# Shaping an antibody interface with a bacterial A/B barrel protein

Our target is a bacterial protein with a stress-response A/B barrel domain. The site we are looking at spans a helical stretch and a neighbouring strand, and the binder is an antibody Fv, with chains VH and VL.

Here is the target: MFLPPFRSFVSTMPRLAHQVFFTTKDRSDETINALLDDCQTYLNDHPGLVSFAVGRCEPEYDRPVNMDFDVVLHTVFEDRAAHDAYQTAPRHLEFIERQKPNWAEVRVFDSNLRD

And here is the starting design: VH: QVQLVQSGAEVKKPGSSVKVSCKASGGTFEASKISWVRQAPGQGLEYLGEVSNFADKTNYNKKFKGRVTITADKSTSTAYMELSSLRSEDTAVYYCARWEVYDFLFGWQLDYWGQGTMVTVSS VL: DVVMTQSPLSLPVTLGQPASISCRSSQSLVFFNGNNLLNWFQQRPGQSPRRLIYKASTRDSGVPDRFSGSGSGTDFTLKISRVEAEDVGVYYCMQDLETPYTFGQGTKLEIK

Co-folded model of the target and the binder:
Amino acid sequence: MFLPPFRSFVSTMPRLAHQVFFTTKDRSDETINALLDDCQTYLNDHPGLVSFAVGRCEPEYDRPVNMDFDVVLHTVFEDRAAHDAYQTAPRHLEFIERQKPNWAEVRVFDSNLRD
Amino acid sequence: QVQLVQSGAEVKKPGSSVKVSCKASGGTFEASKISWVRQAPGQGLEYLGEVSNFADKTNYNKKFKGRVTITADKSTSTAYMELSSLRSEDTAVYYCARWEVYDFLFGWQLDYWGQGTMVTVSS
Amino acid sequence: DVVMTQSPLSLPVTLGQPASISCRSSQSLVFFNGNNLLNWFQQRPGQSPRRLIYKASTRDSGVPDRFSGSGSGTDFTLKISRVEAEDVGVYYCMQDLETPYTFGQGTKLEIK
Repeated sequence: MFLPPFRSFVSTMPRLAHQVFFTTKDRSDETINALLDDCQTYLNDHPGLVSFAVGRCEPEYDRPVNMDFDVVLHTVFEDRAAHDAYQTAPRHLEFIERQKPNWAEVRVFDSNLRD
Repeated sequence: QVQLVQSGAEVKKPGSSVKVSCKASGGTFEASKISWVRQAPGQGLEYLGEVSNFADKTNYNKKFKGRVTITADKSTSTAYMELSSLRSEDTAVYYCARWEVYDFLFGWQLDYWGQGTMVTVSS
Repeated sequence: DVVMTQSPLSLPVTLGQPASISCRSSQSLVFFNGNNLLNWFQQRPGQSPRRLIYKASTRDSGVPDRFSGSGSGTDFTLKISRVEAEDVGVYYCMQDLETPYTFGQGTKLEIK
């Protein structure tokens, strides 16, 4: 059986980092923990997701850092197409419907990553 | 590309029920939301409620709570609106509207409307 | 519920002239991201509604550039720079900030 030797000759698209900073309306531990849990349940394990982390604002630095958020979502997708599919995936839409009533502010940063 | 085709006109007696269907073709039904809006003759538009197919969740206008039931069948890509205990003031054209492509910054970017279903309630 | 109030309710306009429709909401329509969740719909005689403007000022795909939306908070305006014969119909504002979504009363645009 013959196999071609160079199937890896395809241009790579840049990975896309999708970072989201949430501020909740009541800023309670209950609301923040519910948001963290839903991020893990609904936003992990999507096709083309190569890195996923979710966490709370670190409160103890005394240097000039932005602390005007409760939860950060950090994701990296293998390319823009994977991120675009994620945006309309049913699990992602359910996350938004469940959590959107609790959001006071949401800031989104999308960046093309260098190799 | 997306089309919404509604069931035909109905004539109903007061106190009965009507169920209007809205069959969607094209797009991804499971990632969509179907809303129902009615329009009495010579009057404006009034929201009844919706089903979020991605979450199997419904929301209703409280004005119609207890009388409106909205469902969806994913296997046939069809949404249904049932209005019970009909009164003469329920005479209206009933529209389904499909919303697709949610963008967190821009909201629902696409809307598609059915052709409307006339429901007449008379003695 | 959010109350949406349009004016005028009847708008006779000469072909080629501008038209302006006002919409006021009973509460701010500013969403958490700063966007105003205010939509404008057109309903031509005998037809289903069609969205013209969303997010207060963003023109929907395929909508002619003679239509523009403006405003923020509680006060919004739809403008038609040069009215054409096909613009005859009823125009509705709608908020989609909170359920139940609510419409203005409608403004009937007619050619005089």

Every structure and binding effect we discuss is predicted by computer, and none has been measured at the bench. Residues are numbered sequentially along each chain, without an antibody numbering scheme.

At the start, CDR-H2 lies against the target's helix around Glu94 and Glu97, CDR-H3 reaches from Ile96 to Val108, and CDR-L1 meets Lys100 and the stretch from Trp103 to Val106. We build each variant on the best design so far, the working design, and compare it with that.

## Aromatic contacts and the helix face

We begin with VL F32Y, in CDR-L1, which is predicted to weaken binding. VL Phe32 rests against the target's Trp103, Ala104, Glu105 and Val106. An added hydroxyl may be awkward to bury there, but the variant cannot be placed reliably on the target, so that remains a guess.

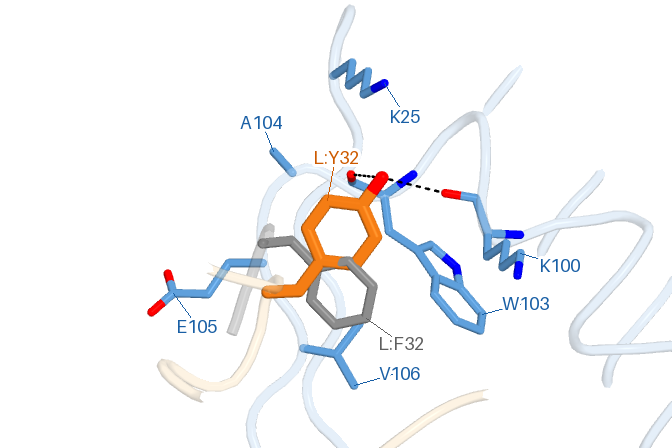
VL F32Y near target Lys100 and Trp103 through Val106, with the old side chain gray, the new one orange and target residues blue. The close-ups each come from a single predicted structure, whose polar contacts are dashed; the text counts only contacts that most of the models share.

VH F104W, in CDR-H3, leaves predicted binding about the same. The phenylalanine touches target Trp103, Val106 and Val108, whereas tryptophan touches Gln87 and Val108. The larger ring seems to trade contacts without profit, so phenylalanine stays.

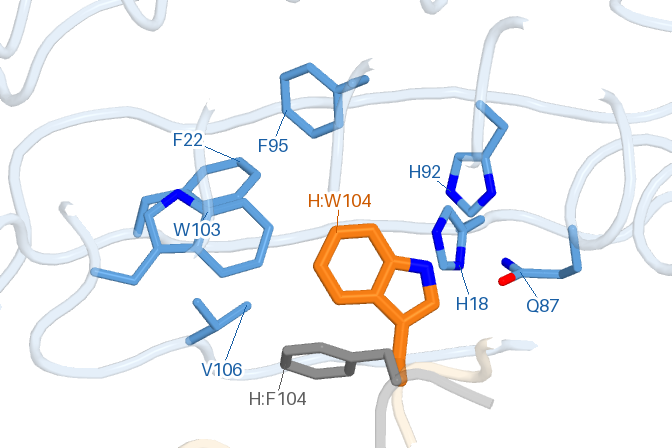
VH F104W among target residues including Phe22, Gln87, Trp103 and Val106.

VH A31S/S52T changes CDR-H1 and CDR-H2, and is predicted to bind worse. VH Ala31 only grazes target Thr88 and Leu93, while VH Ser52 hydrogen-bonds to Glu97. Threonine's methyl group might disturb that bond, but with paired mutations and no dependable structure, we cannot assign blame.

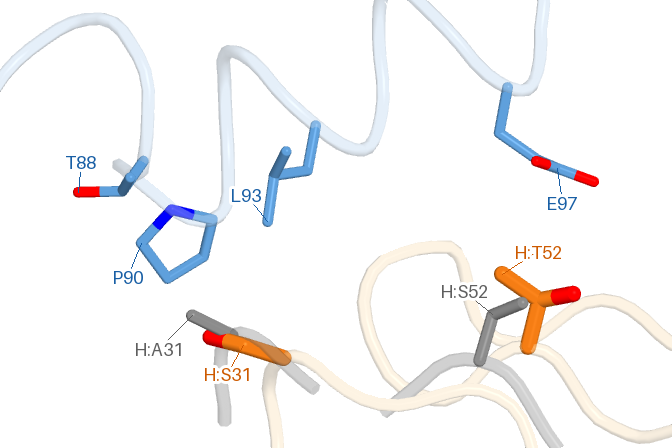
VH A31S/S52T beside target Thr88, Pro90, Leu93 and Glu97.

## Lys100 and the hydrophobic patch

VL F31E, in CDR-L1, is predicted to strengthen binding greatly. Phenylalanine simply leans on target Lys100; glutamate keeps that contact and adds a salt bridge. Nearby, VL Asn33 gains a backbone hydrogen bond with target Ala104 and takes over the Glu105 contact from VL Phe32, while VH Leu105 reaches target Val108. Pairing the charges plausibly helps seat the whole loop. This becomes the working design.

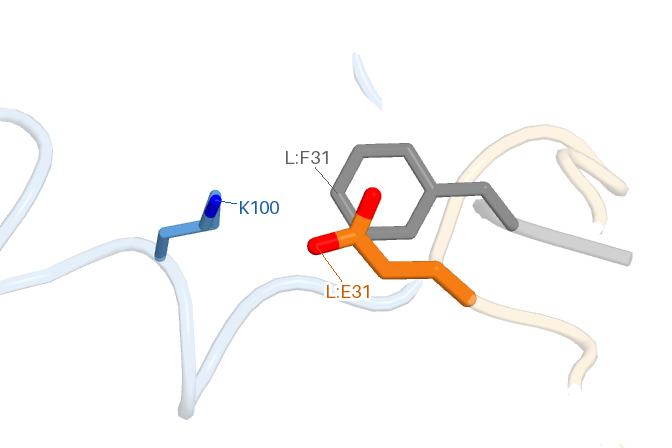
VL F31E beside target Lys100.

With VH F104K, the design is predicted to bind worse. The phenylalanine now lies on target Ile96, Trp103, Val106 and Val108, and lysine leaves that patch to brush Gln87. The binder shifts, and although new contacts appear, including a salt bridge from VH Lys33 to target Glu97, they apparently cannot repay the lost hydrophobic packing.

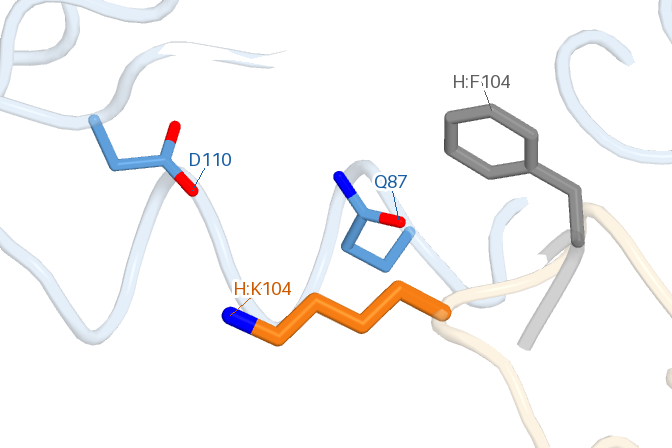
VH F104K near target Gln87 and Asp110, with the old binder laid onto the new pose.

VH F104I makes no appreciable difference to predicted binding. Isoleucine holds target Trp103 and Val106 but gives up Ile96 and Val108, and VL Glu31 loses its packing against Lys100. A branched hydrocarbon seems able to stand in for the ring. The working design is unchanged.

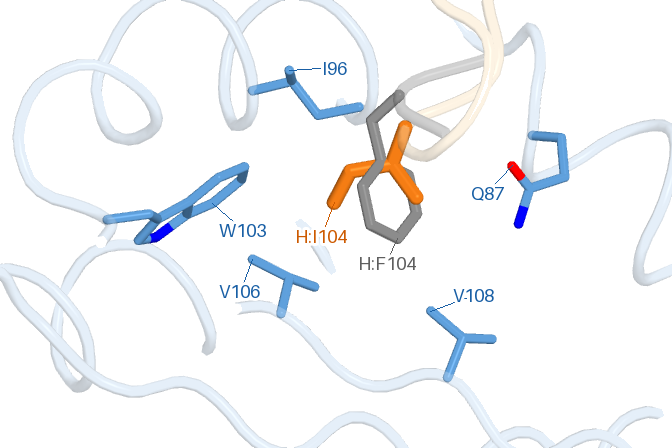
VH F104I with target Gln87, Ile96, Trp103, Val106 and Val108.

## CDR-L1 and the strand

VL N33Q is predicted to weaken binding severely. Asparagine pairs backbone to backbone with target Ala104, lies against Glu105 and Val106, and hydrogen-bonds to the Val106 backbone. Glutamine makes no lasting contact, and the salt bridge to Lys100 goes too. Both side chains end in an amide, so the extra methylene probably spoils a close geometric fit.

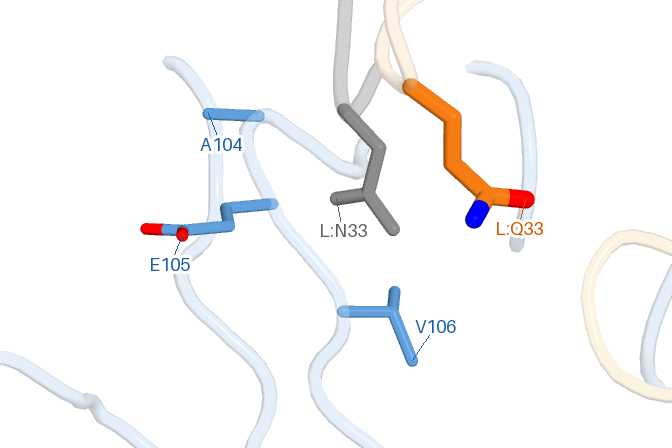
VL N33Q alongside target Ala104, Glu105 and Val106.

VL E31D is predicted to bind far worse. Aspartate has glutamate's charge but no longer engages target Lys100, and neighbouring VL Phe32 and Asn33 both lose hold of Ala104. The likely lesson is that a charge needs enough reach to meet its partner without straining the loop.

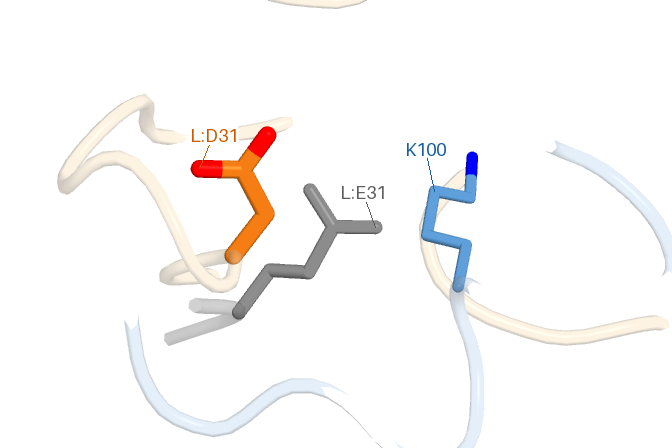
VL E31D with target Lys100.

Combining VH F104Q with VL N33V is predicted to weaken binding. Glutamine leaves the hydrophobic patch for target Gln87, and valine touches Val106 without asparagine's hydrogen bonds. VL Phe32 picks up a backbone bond to Val106, but the Lys100 salt bridge disappears. Either mutation could account for the decline.

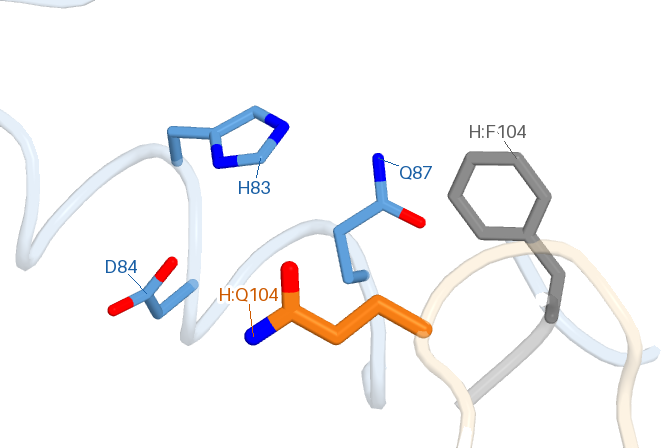
VH F104Q near target His83, Asp84 and Gln87, with the old binder laid onto the new pose.

VH S52Y together with VL N33Y is predicted to bind much worse. Each puts a bulky ring in place of a small hydrogen-bonding residue, one facing target Glu97 and the other Ala104 through Val106. Crowding is plausible, but the modelled complex is too uncertain to show it.

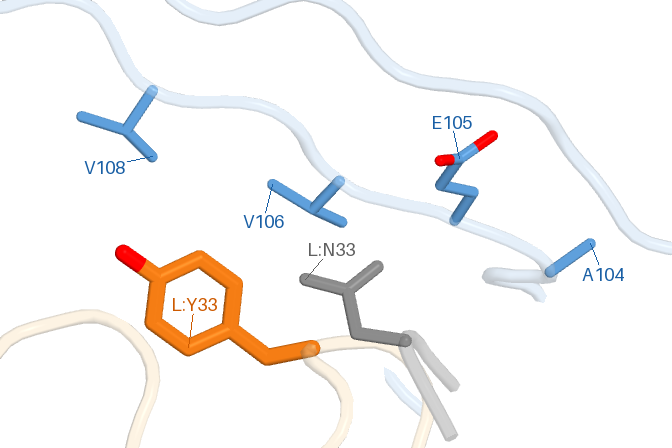
VL N33Y with target Ala104, Glu105, Val106 and Val108.

## CDR-H2 and the helix glutamates

VH A55S, in CDR-H2, is predicted to strengthen binding. Serine keeps alanine's contact with target Glu94 and adds a hydrogen bond to Glu97, against which VH Lys57 also settles. A small hydroxyl donor appears well suited to this acidic surface. We carry it forward alongside VL Glu31.

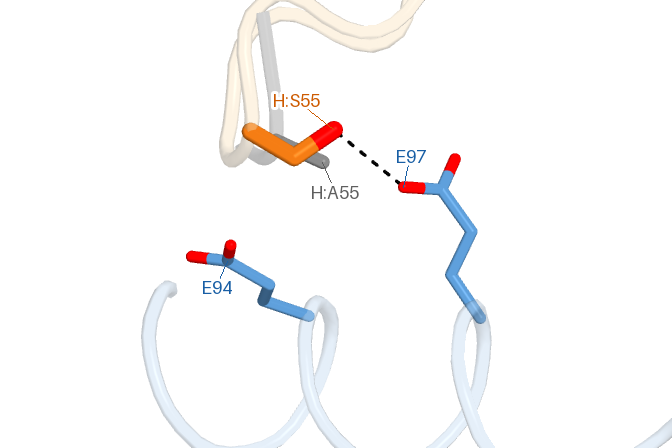
VH A55S beside target Glu94 and Glu97.

VH S52Y, now by itself, is predicted to weaken binding. Tyrosine lies against target Glu97, but serine's hydrogen bond is gone. Presumably the ring holds its hydroxyl too far out to do the same job.

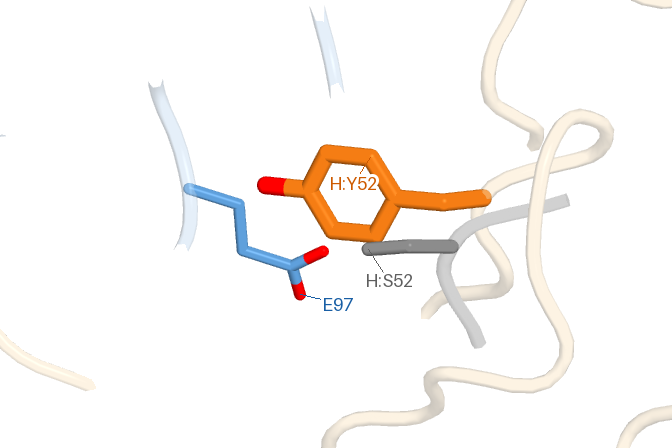
VH S52Y next to target Glu97.

For VH S55K/F104T, the prediction is much weaker binding. Lysine keeps the target Glu94 contact and forms a salt bridge with Glu97, yet VH Ser52 and Lys57 lose their contacts with that glutamate. Threonine merely skims Gln87 and Ile96, where phenylalanine covers Ile96, Val106 and Val108. We cannot separate the effects, but a new salt bridge clearly guarantees nothing.

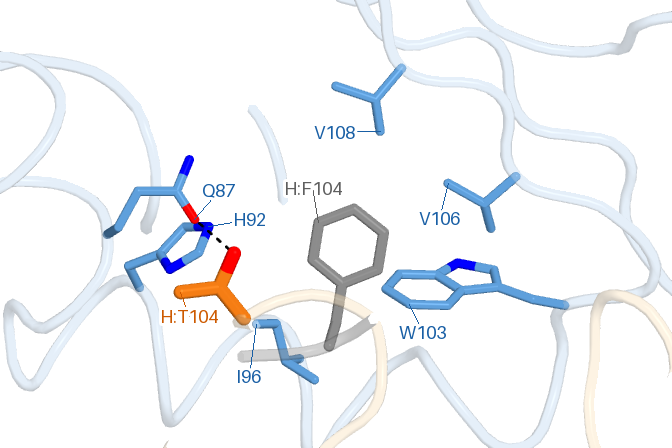
VH F104T among target residues including Gln87, Ile96, Trp103 and Val106.

VH S55Y paired with VL E31D is predicted to bind far worse. The replaced residues supply a hydrogen bond to target Glu97 and the salt bridge to Lys100, and no trustworthy arrangement emerges for their replacements. Since VL E31D is already damaging alone, we learn little about the tyrosine.

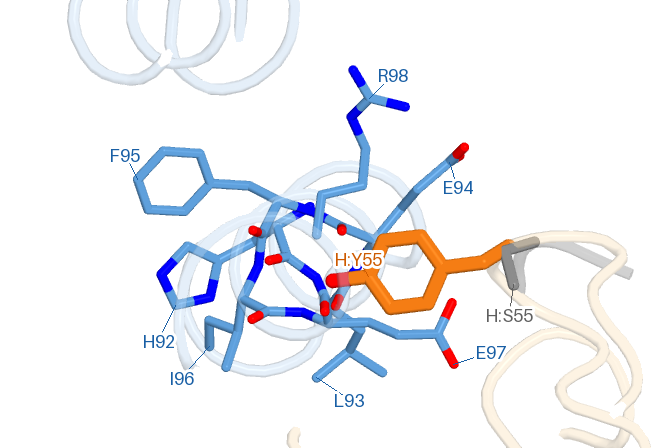
VH S55Y along target His92 through Arg98, with the variant laid onto the earlier design's pose.

## Along the helix from Leu93 to Lys100

VH V101F/F104I, both in CDR-H3, is predicted to bind better. VH Val101 has no stable partner, whereas phenylalanine reaches target Leu93 and Ile96, and VH Trp108 joins it on Leu93. Isoleucine keeps target Ile96 and Val106 and exchanges Val108 for Trp103. Because F104I alone is about neutral in an earlier design, the new ring is the likelier source of the gain, though it is never tested separately. Both mutations enter the working design.

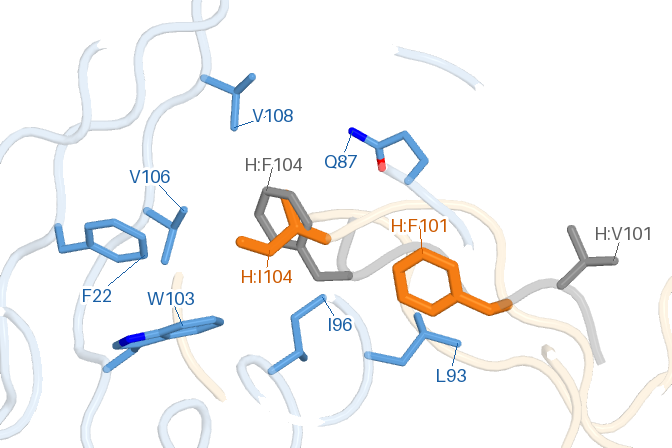
VH V101F/F104I with target residues including Leu93, Ile96, Trp103 and Val106.

VL E31F restores the starting residue and is predicted to weaken binding. The salt bridge to target Lys100 gives way to simple packing, and VL Phe32 loses touch with that lysine. This again points to charge pairing, and glutamate stays.

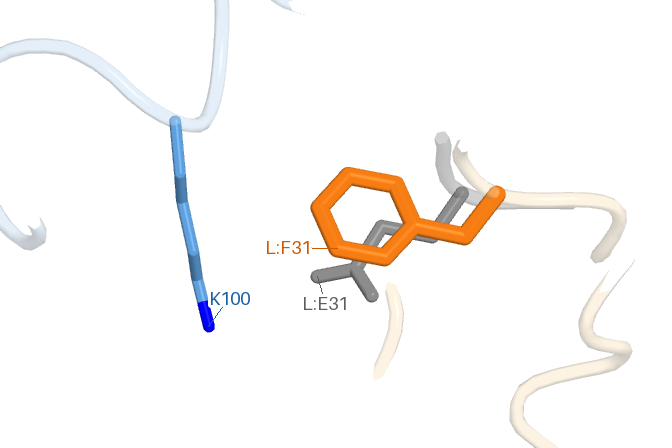
VL E31F beside target Lys100.

## The interface as a whole

The best design overall carries VH A55S/V101F/F104I and VL F31E. It is predicted to bind far better than the start, and its interface is modelled with confidence.

Here is its sequence: VH: QVQLVQSGAEVKKPGSSVKVSCKASGGTFEASKISWVRQAPGQGLEYLGEVSNFSDKTNYNKKFKGRVTITADKSTSTAYMELSSLRSEDTAVYYCARWEFYDILFGWQLDYWGQGTMVTVSS VL: DVVMTQSPLSLPVTLGQPASISCRSSQSLVEFNGNNLLNWFQQRPGQSPRRLIYKASTRDSGVPDRFSGSGSGTDFTLKISRVEAEDVGVYYCMQDLETPYTFGQGTKLEIK

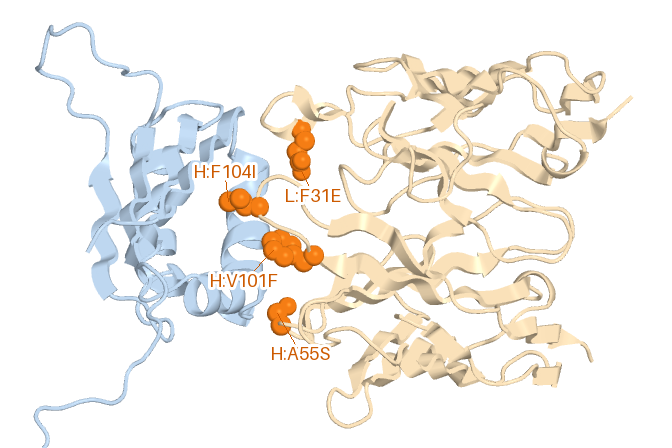
The whole final complex, with the target pale blue, the binder pale orange and side chains that differ from the start as orange spheres.

So what does this target want? In CDR-L1, the predictions favor a precise fit: VL Glu31 to reach target Lys100, VL Phe32 against Trp103 and its neighbours, and VL Asn33 to hydrogen-bond with the strand's backbone. Even the conservative swaps to aspartate, tyrosine and glutamine, respectively, are best avoided.

In CDR-H3, they favor hydrophobic cover, with VH Phe101 and Trp108 on target Leu93, and VH Ile104 and Leu105 across the patch around Val106. VH position 104 also accepts phenylalanine or tryptophan. Lysine there is disfavored, and polar residues are suspect, though tested only in pairs.

In CDR-H2, where VH Phe54 lies along the helix, they favor serine at VH positions 52 and 55, although only Ser52 retains a clear hydrogen bond to target Glu97 in the final model. Near that glutamate, the predictions favor small hydrogen-bond donors over added bulk.